Mutations in a minibinder against a bacterial hydrolase

The target was an alpha/beta fold hydrolase from a Myxococcales bacterium.

Target sequence: MSYEFRYAYLHGFGSSPASKKGKHLERMFAGFGIELALPDLNRPSFTRLSPDVILRELDATLGRDPTGPKWRVIGSSLGAWLGAVYAAQRPEVVDRLVLIAPAFDFAQRWHDRLGEDGIERWLATGHALFPNAEGAHVPVHAAFLREACALPQRPQVSMPALLLHGVHDDVVPIASSRAYAESLPHVELIELDADHALTDHEAHVAAETQRFFELGRPTLD

Starting binder sequence: SEDEERFWDLLGAINIAGVAKDEDRFDRLLAELRAVMDRLERSGQLDPADKRKILDVLAKVKSAAGDKEKIRAYLKQNDGLFPFFDIVF

All structures here were modeled, and every effect on binding is a prediction drawn from them rather than a measurement.

The first mutant, L11R/V19L/F84S, had a strongly unfavorable predicted effect on binding relative to the starting design, the initial reference. In that binder, Leu11 and Val19 of the first helix lay near the target, with Leu11 grazing its Leu129 and Pro139 and Val19 resting on its Ala136. Phe84, in the binder's C-terminal loop, lay against target His137. The mutant could not be placed reliably. A charge beside nonpolar residues or the loss of an aromatic ring could have been responsible, but the effects were inseparable.

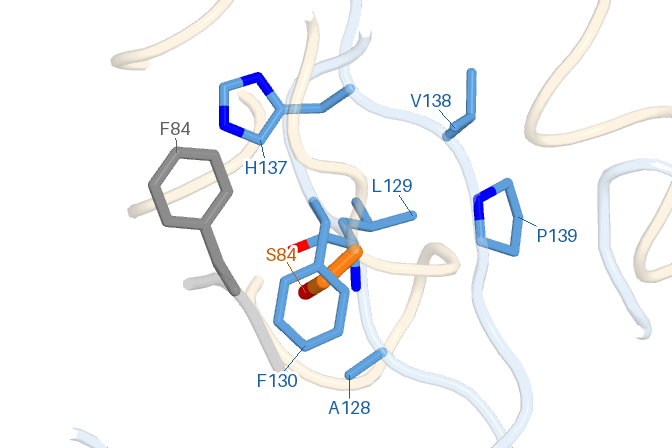
F84S is overlaid on the reference pose near target Leu129 and His137, with the old side chain gray, the new one orange and target residues blue. Throughout, dashed lines are the polar contacts of just the one model drawn; the description keeps to bonds found in a majority of the models.

D9W/F82S/D86E was expected to bind far more weakly than the reference. Binder Asp9, in the first helix, had hydrogen-bonded to target Thr47. In the loop, Phe82 had covered target Leu129 and Asp86 had hydrogen-bonded to target His137. No dependable pose emerged. Tryptophan removed a carboxylate, serine gave up nonpolar surface and glutamate lengthened a polar side chain, and any of these might have mattered.

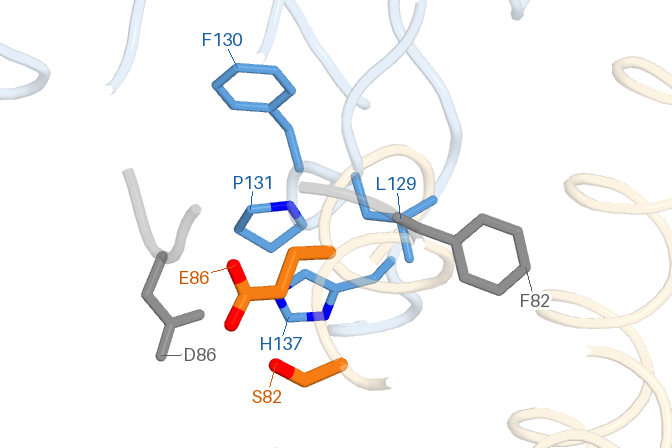
D86E and F82S are overlaid on the reference pose beside target Leu129, Pro131 and His137.

The affinity of G12W/I16V/I87Y was estimated to be far below that of the reference. In the binder's first helix, Gly12 had skirted target Phe46, Val138 and Pro139, and Ile16 had leaned on Val138. Loop residue Ile87 had met target Trp110, Arg113 and Leu114. Crowding by the new aromatic rings was plausible, but the model was too uncertain to show it.

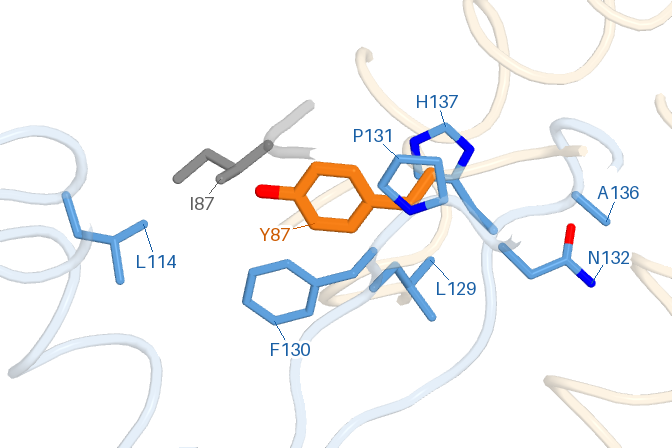
I87Y is overlaid on the reference pose among target Leu114, Phe130 and Pro131.

As a result of L11M/F82V/V88R, predicted affinity increased, and this mutant became the reference. Binder Val88 had only brushed target Pro131 and Val171. Arg88 lay along Pro131 and hydrogen-bonded to the backbone of target Gly14 and Asn132, as suits a long side chain tipped with hydrogen-bond donors. Binder Val82 kept the contact with target Leu129, while Met11 made no lasting contact.

Elsewhere, binder Lys68 reached the backbone of target Glu134, and the backbones of binder Phe85 and Phe89 bonded to target His137 and Phe13, respectively. The binder lost its Glu5 salt bridge to Arg48, its Asp9 bond to Thr47 and its Ile87 contact with Trp110. Arg88 offered an attractive explanation for the gain, but no mutant isolated it.

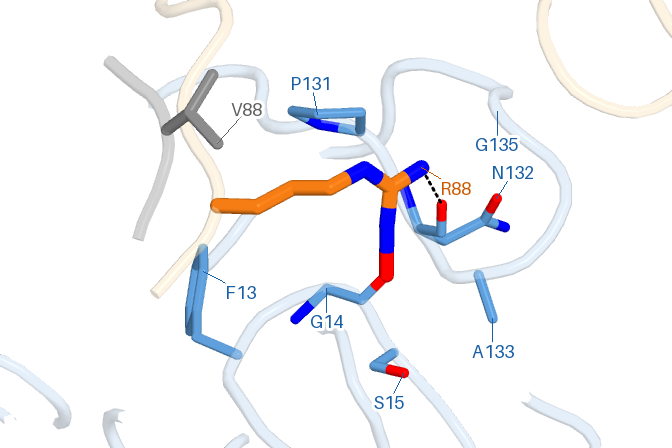
V88R is shown with target Gly14, Pro131 and Asn132.

With D79M/F84R/R88T in place, the target was predicted to be engaged far less well than by the reference. Asp79, in the binder's fourth helix, had formed a salt bridge with target Arg121, which methionine cannot do. Arginine replaced the Phe84 ring that had lain on target Leu129 and His137, and threonine was probably too short to reproduce the bonds of Arg88. No credible complex was obtained to distinguish these costs.

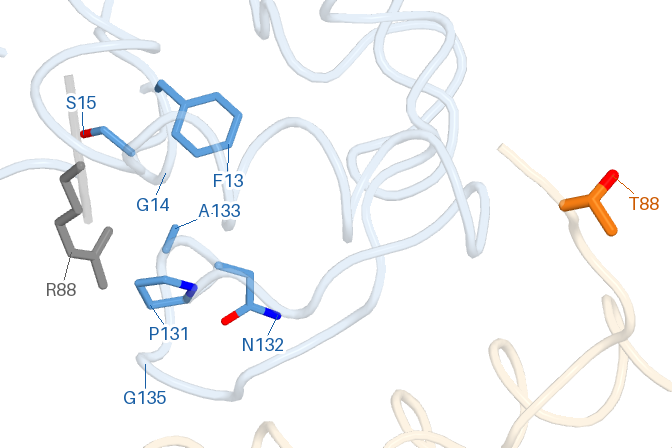
R88T is overlaid on the reference pose near target Gly14, Pro131 and Asn132.

I87V had a favorable predicted effect on binding and was carried into the new reference. In the binder's loop, Ile87 had touched target Arg113, Leu114 and Phe130, whereas valine retained only the latter two. A smaller branched side chain may have sat more easily against this nonpolar patch, although the contacts alone did not explain the gain.

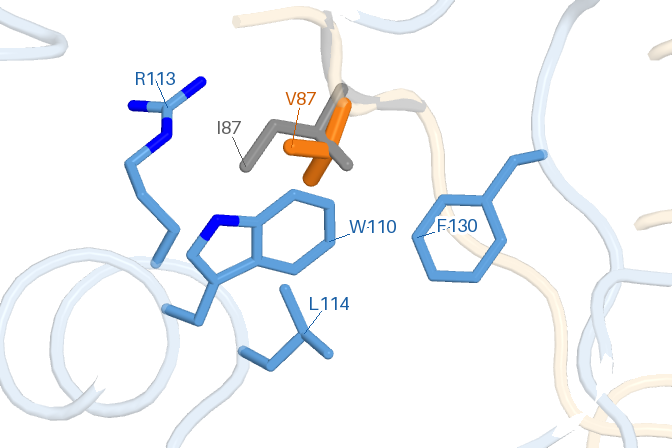
I87V is shown with target Trp110, Arg113, Leu114 and Phe130.

D79S was expected to bind more weakly than the reference. The binder kept its backbone hydrogen bond to target Arg121, but neutral serine forfeited the salt bridge. Binder Arg88 also lost its bonds to target Gly14 and Asn132, and Phe89 its bond to Phe13. New contacts with target Thr47, Arg113 and Val171 apparently did not compensate. The charge pair may have helped position the loop that follows the fourth helix.

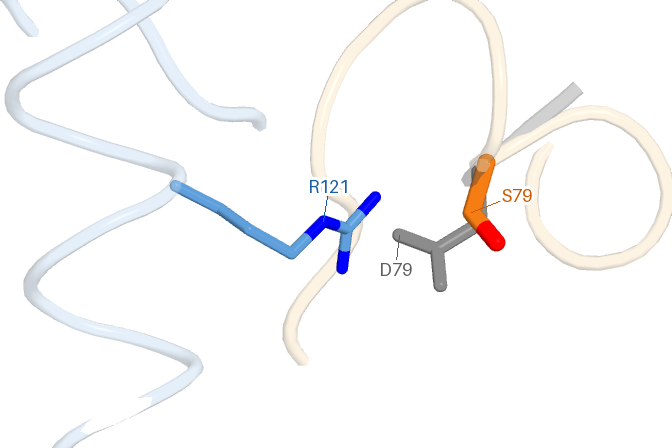
D79S is shown opposite target Arg121.

The affinity of I16E/L33H/V82F was estimated to be much lower than that of the reference. Binder Leu33, in the second helix, had no persistent target contact, and Phe82 restored a residue that had rested on target Leu129 in the starting design. Suspicion therefore fell on Glu16, which put a charge where isoleucine had met target Val138. With no trustworthy pose, this remained an inference.

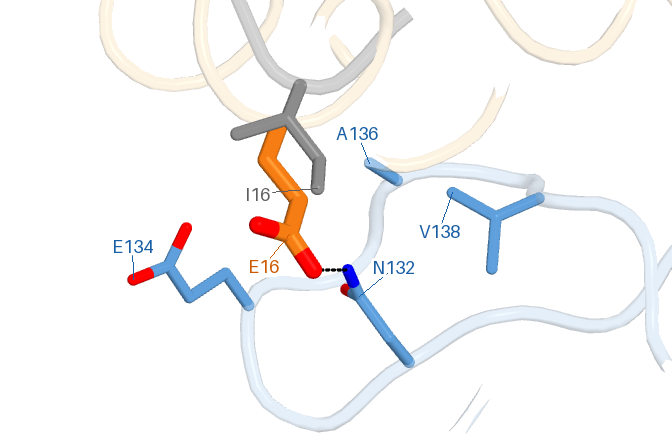
I16E is shown near target Glu134, Ala136 and Val138.

As a result of G80W, computed affinity decreased. Gly80, in the binder's fourth helix, had lain at the margin of target Arg121, and tryptophan found no steady partner. Binder Asp9 traded a salt bridge with target Arg48 for a hydrogen bond to Thr47, and Arg88 lost its bonds to the target backbone. Although binder Ile16 and Leu75 gained packing against target Phe46 and Leu129, respectively, the bulky ring seemed to unsettle the interface.

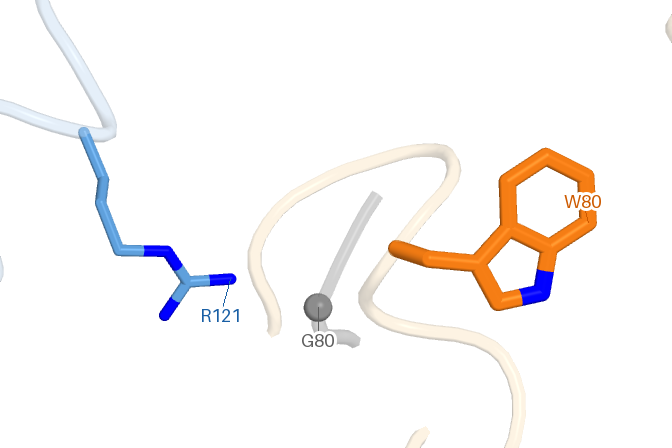
G80W is shown beside target Arg121.

With I16E/A49E/K68P in place, the target was engaged far less well in the model than by the reference, and the pose was unresolved. Glutamate again replaced the binder's nonpolar partner for target Val138. Proline removed the Lys68 side chain that had reached target Glu134 and could have distorted the fourth helix. Ala49, in the binder's third helix, had made no regular contact. The recurrence of I16E strengthened the suspicion against it without isolating its effect.

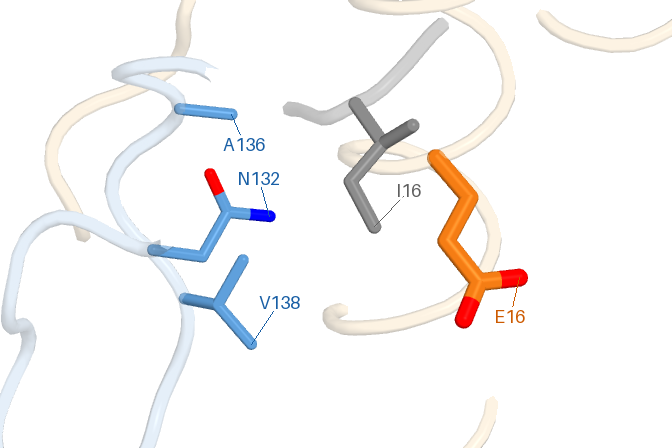
I16E is overlaid on the reference pose near target Asn132, Ala136 and Val138.

M11K had a strongly unfavorable predicted effect on binding. Binder Met11 had only grazed target Pro139, and lysine made no sustained contact, yet the whole binder adopted a different pose. So marginal a contact did not account for the result. Together with the earlier mutant containing Arg11, it suggested that positive charge was poorly tolerated at this position in the first helix.

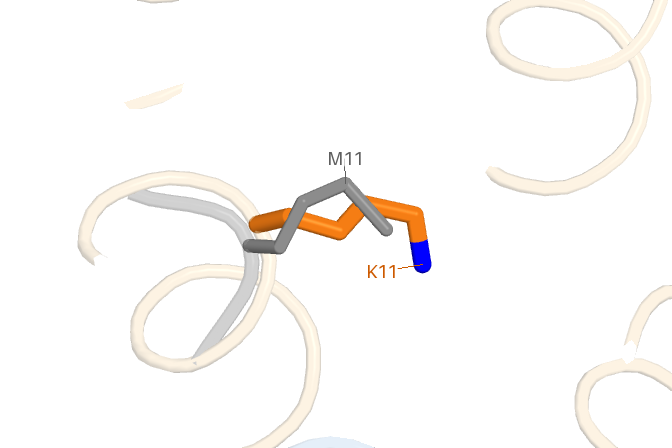
M11K is shown with the old binder laid onto the new pose and no target residue close enough to draw.

I16Y was expected to bind much more weakly than the reference. Binder Ile16 had rested on target Val138, whereas tyrosine lay against Glu134 and Ala136 instead. The salt bridge between binder Asp79 and target Arg121 also disappeared. The site apparently suited isoleucine's size and nonpolar shape, consistent with the poor predictions for mutants carrying valine or glutamate there.

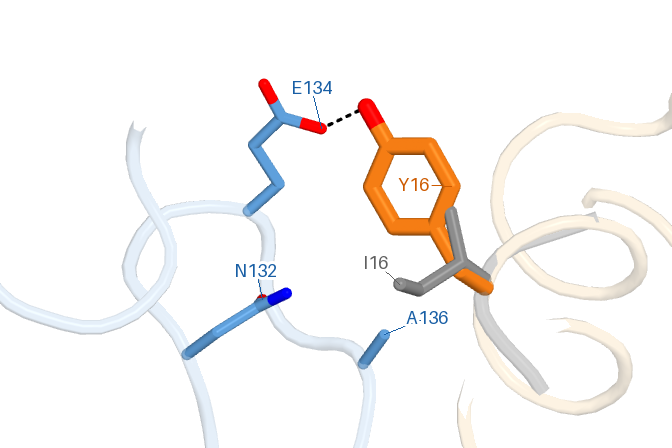
I16Y is shown near target Asn132, Glu134 and Ala136, with the old binder laid onto the new pose.

The affinity of D9N/F85L/V87R was estimated to be far lower than that of the reference. Asparagine removed the charge that paired binder Asp9 with target Arg48. Leucine replaced the loop's Phe85 ring, which had nestled among target Leu114, Gly118, Ala128 and Phe130, and Arg87 introduced a charge where valine had met the same nonpolar patch. Each was a plausible liability, and no reliable pose was found.

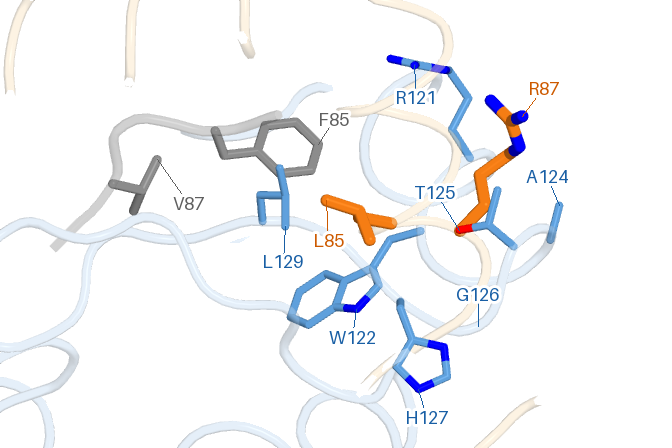
F85L and V87R are overlaid on the reference pose, with target Arg121, Trp122, Thr125 and Leu129 drawn.

As a result of L75Y/R88D/F89L, predicted affinity fell. Tyr75, in the binder's fourth helix, pressed on target Leu129 and His137, which leucine had only skimmed. Asp88 exchanged arginine's contacts with target Gly14, Pro131 and Asn132 for packing on Val171 and a bond from its own backbone to Trp110. The binder's terminal Phe89 had touched target Arg109, Trp110, Arg113, Val171 and Val172. Leu89 instead sat among Phe13, Leu78, Phe106 and Trp110, losing the backbone bonds to Phe13 and Ser77 but gaining one to Arg109. Binder Trp8 also lost its hydrogen bond to target His127, and Asp9 its salt bridge. The new packing seemed insufficient to offset the lost polar contacts.

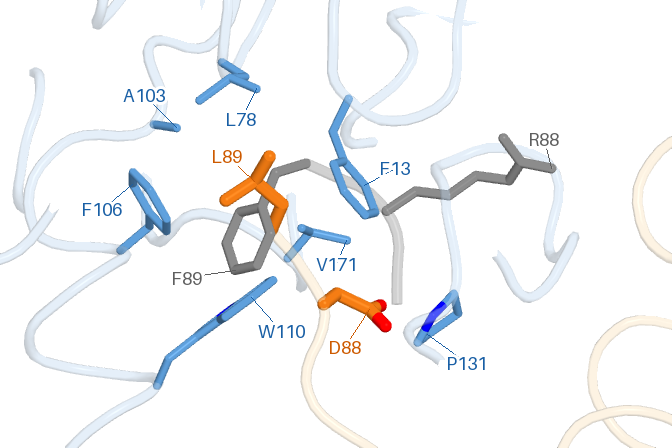
F89L and R88D are shown with target Phe13, Leu78, Phe106, Trp110 and Val171.

With M11Y/D86W/R88V in place, the target was predicted to be engaged much less well than by the reference. Tyrosine added bulk at binder position 11, near target Pro139. Tryptophan replaced the Asp86 carboxylate that had bonded to target His137, and valine could not supply arginine's side-chain hydrogen bonds. The placement was too doubtful to apportion the loss.

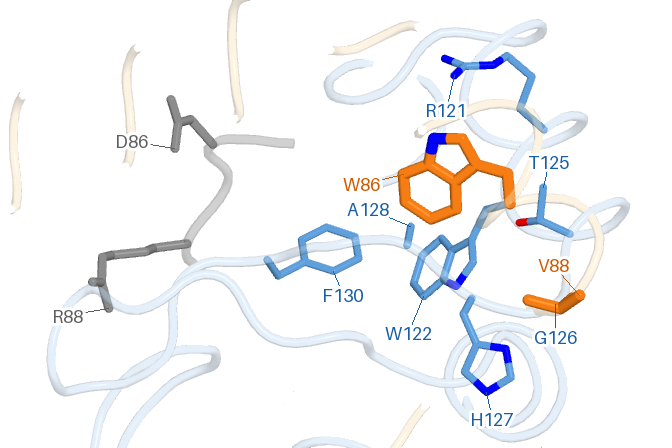
D86W and R88V are overlaid on the reference pose, with target Arg121, Trp122, His127 and Phe130 drawn.

The best design overall was L11M/F82V/I87V/V88R, which had a confidently modeled interface and was predicted to bind better than the starting design.

Final binder sequence: SEDEERFWDLMGAINIAGVAKDEDRFDRLLAELRAVMDRLERSGQLDPADKRKILDVLAKVKSAAGDKEKIRAYLKQNDGLVPFFDVRF

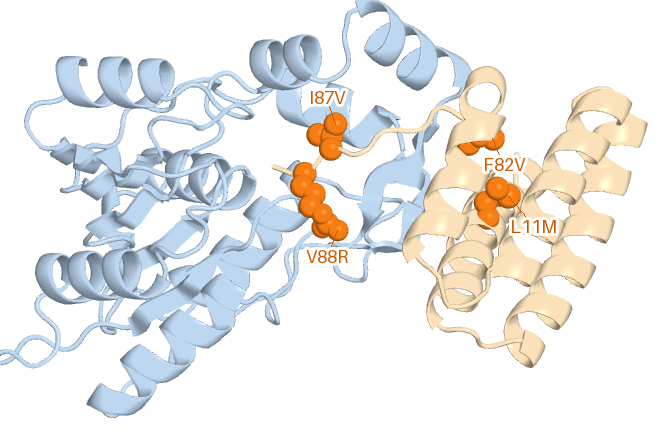
The final complex is shown with the target pale blue, the binder pale orange and the side chains that differ from the start as orange spheres.

The predictions favored a binder whose C-terminal loop ran along target Leu129, bonding to its backbone through Pro83 and Phe85. Nonpolar side chains lined this loop, with phenylalanine at 84, 85 and 89 and compact valine at 82 and 87. The favored polar partners were Asp79 for target Arg121, Asp86 for His137 and Arg88 for the backbone of Gly14 and Asn132. In the binder's first helix, Trp8 met target His127 and Pro139, Asp9 paired with Arg48, and Ile16 fitted against Val138.

Single mutations argued against lysine at binder position 11, tyrosine at 16, bulky tryptophan at 80 and loss of the charge at 79, and they supported valine over isoleucine at 87. The other preferences rested on modeled contacts and combined mutations and were less certain.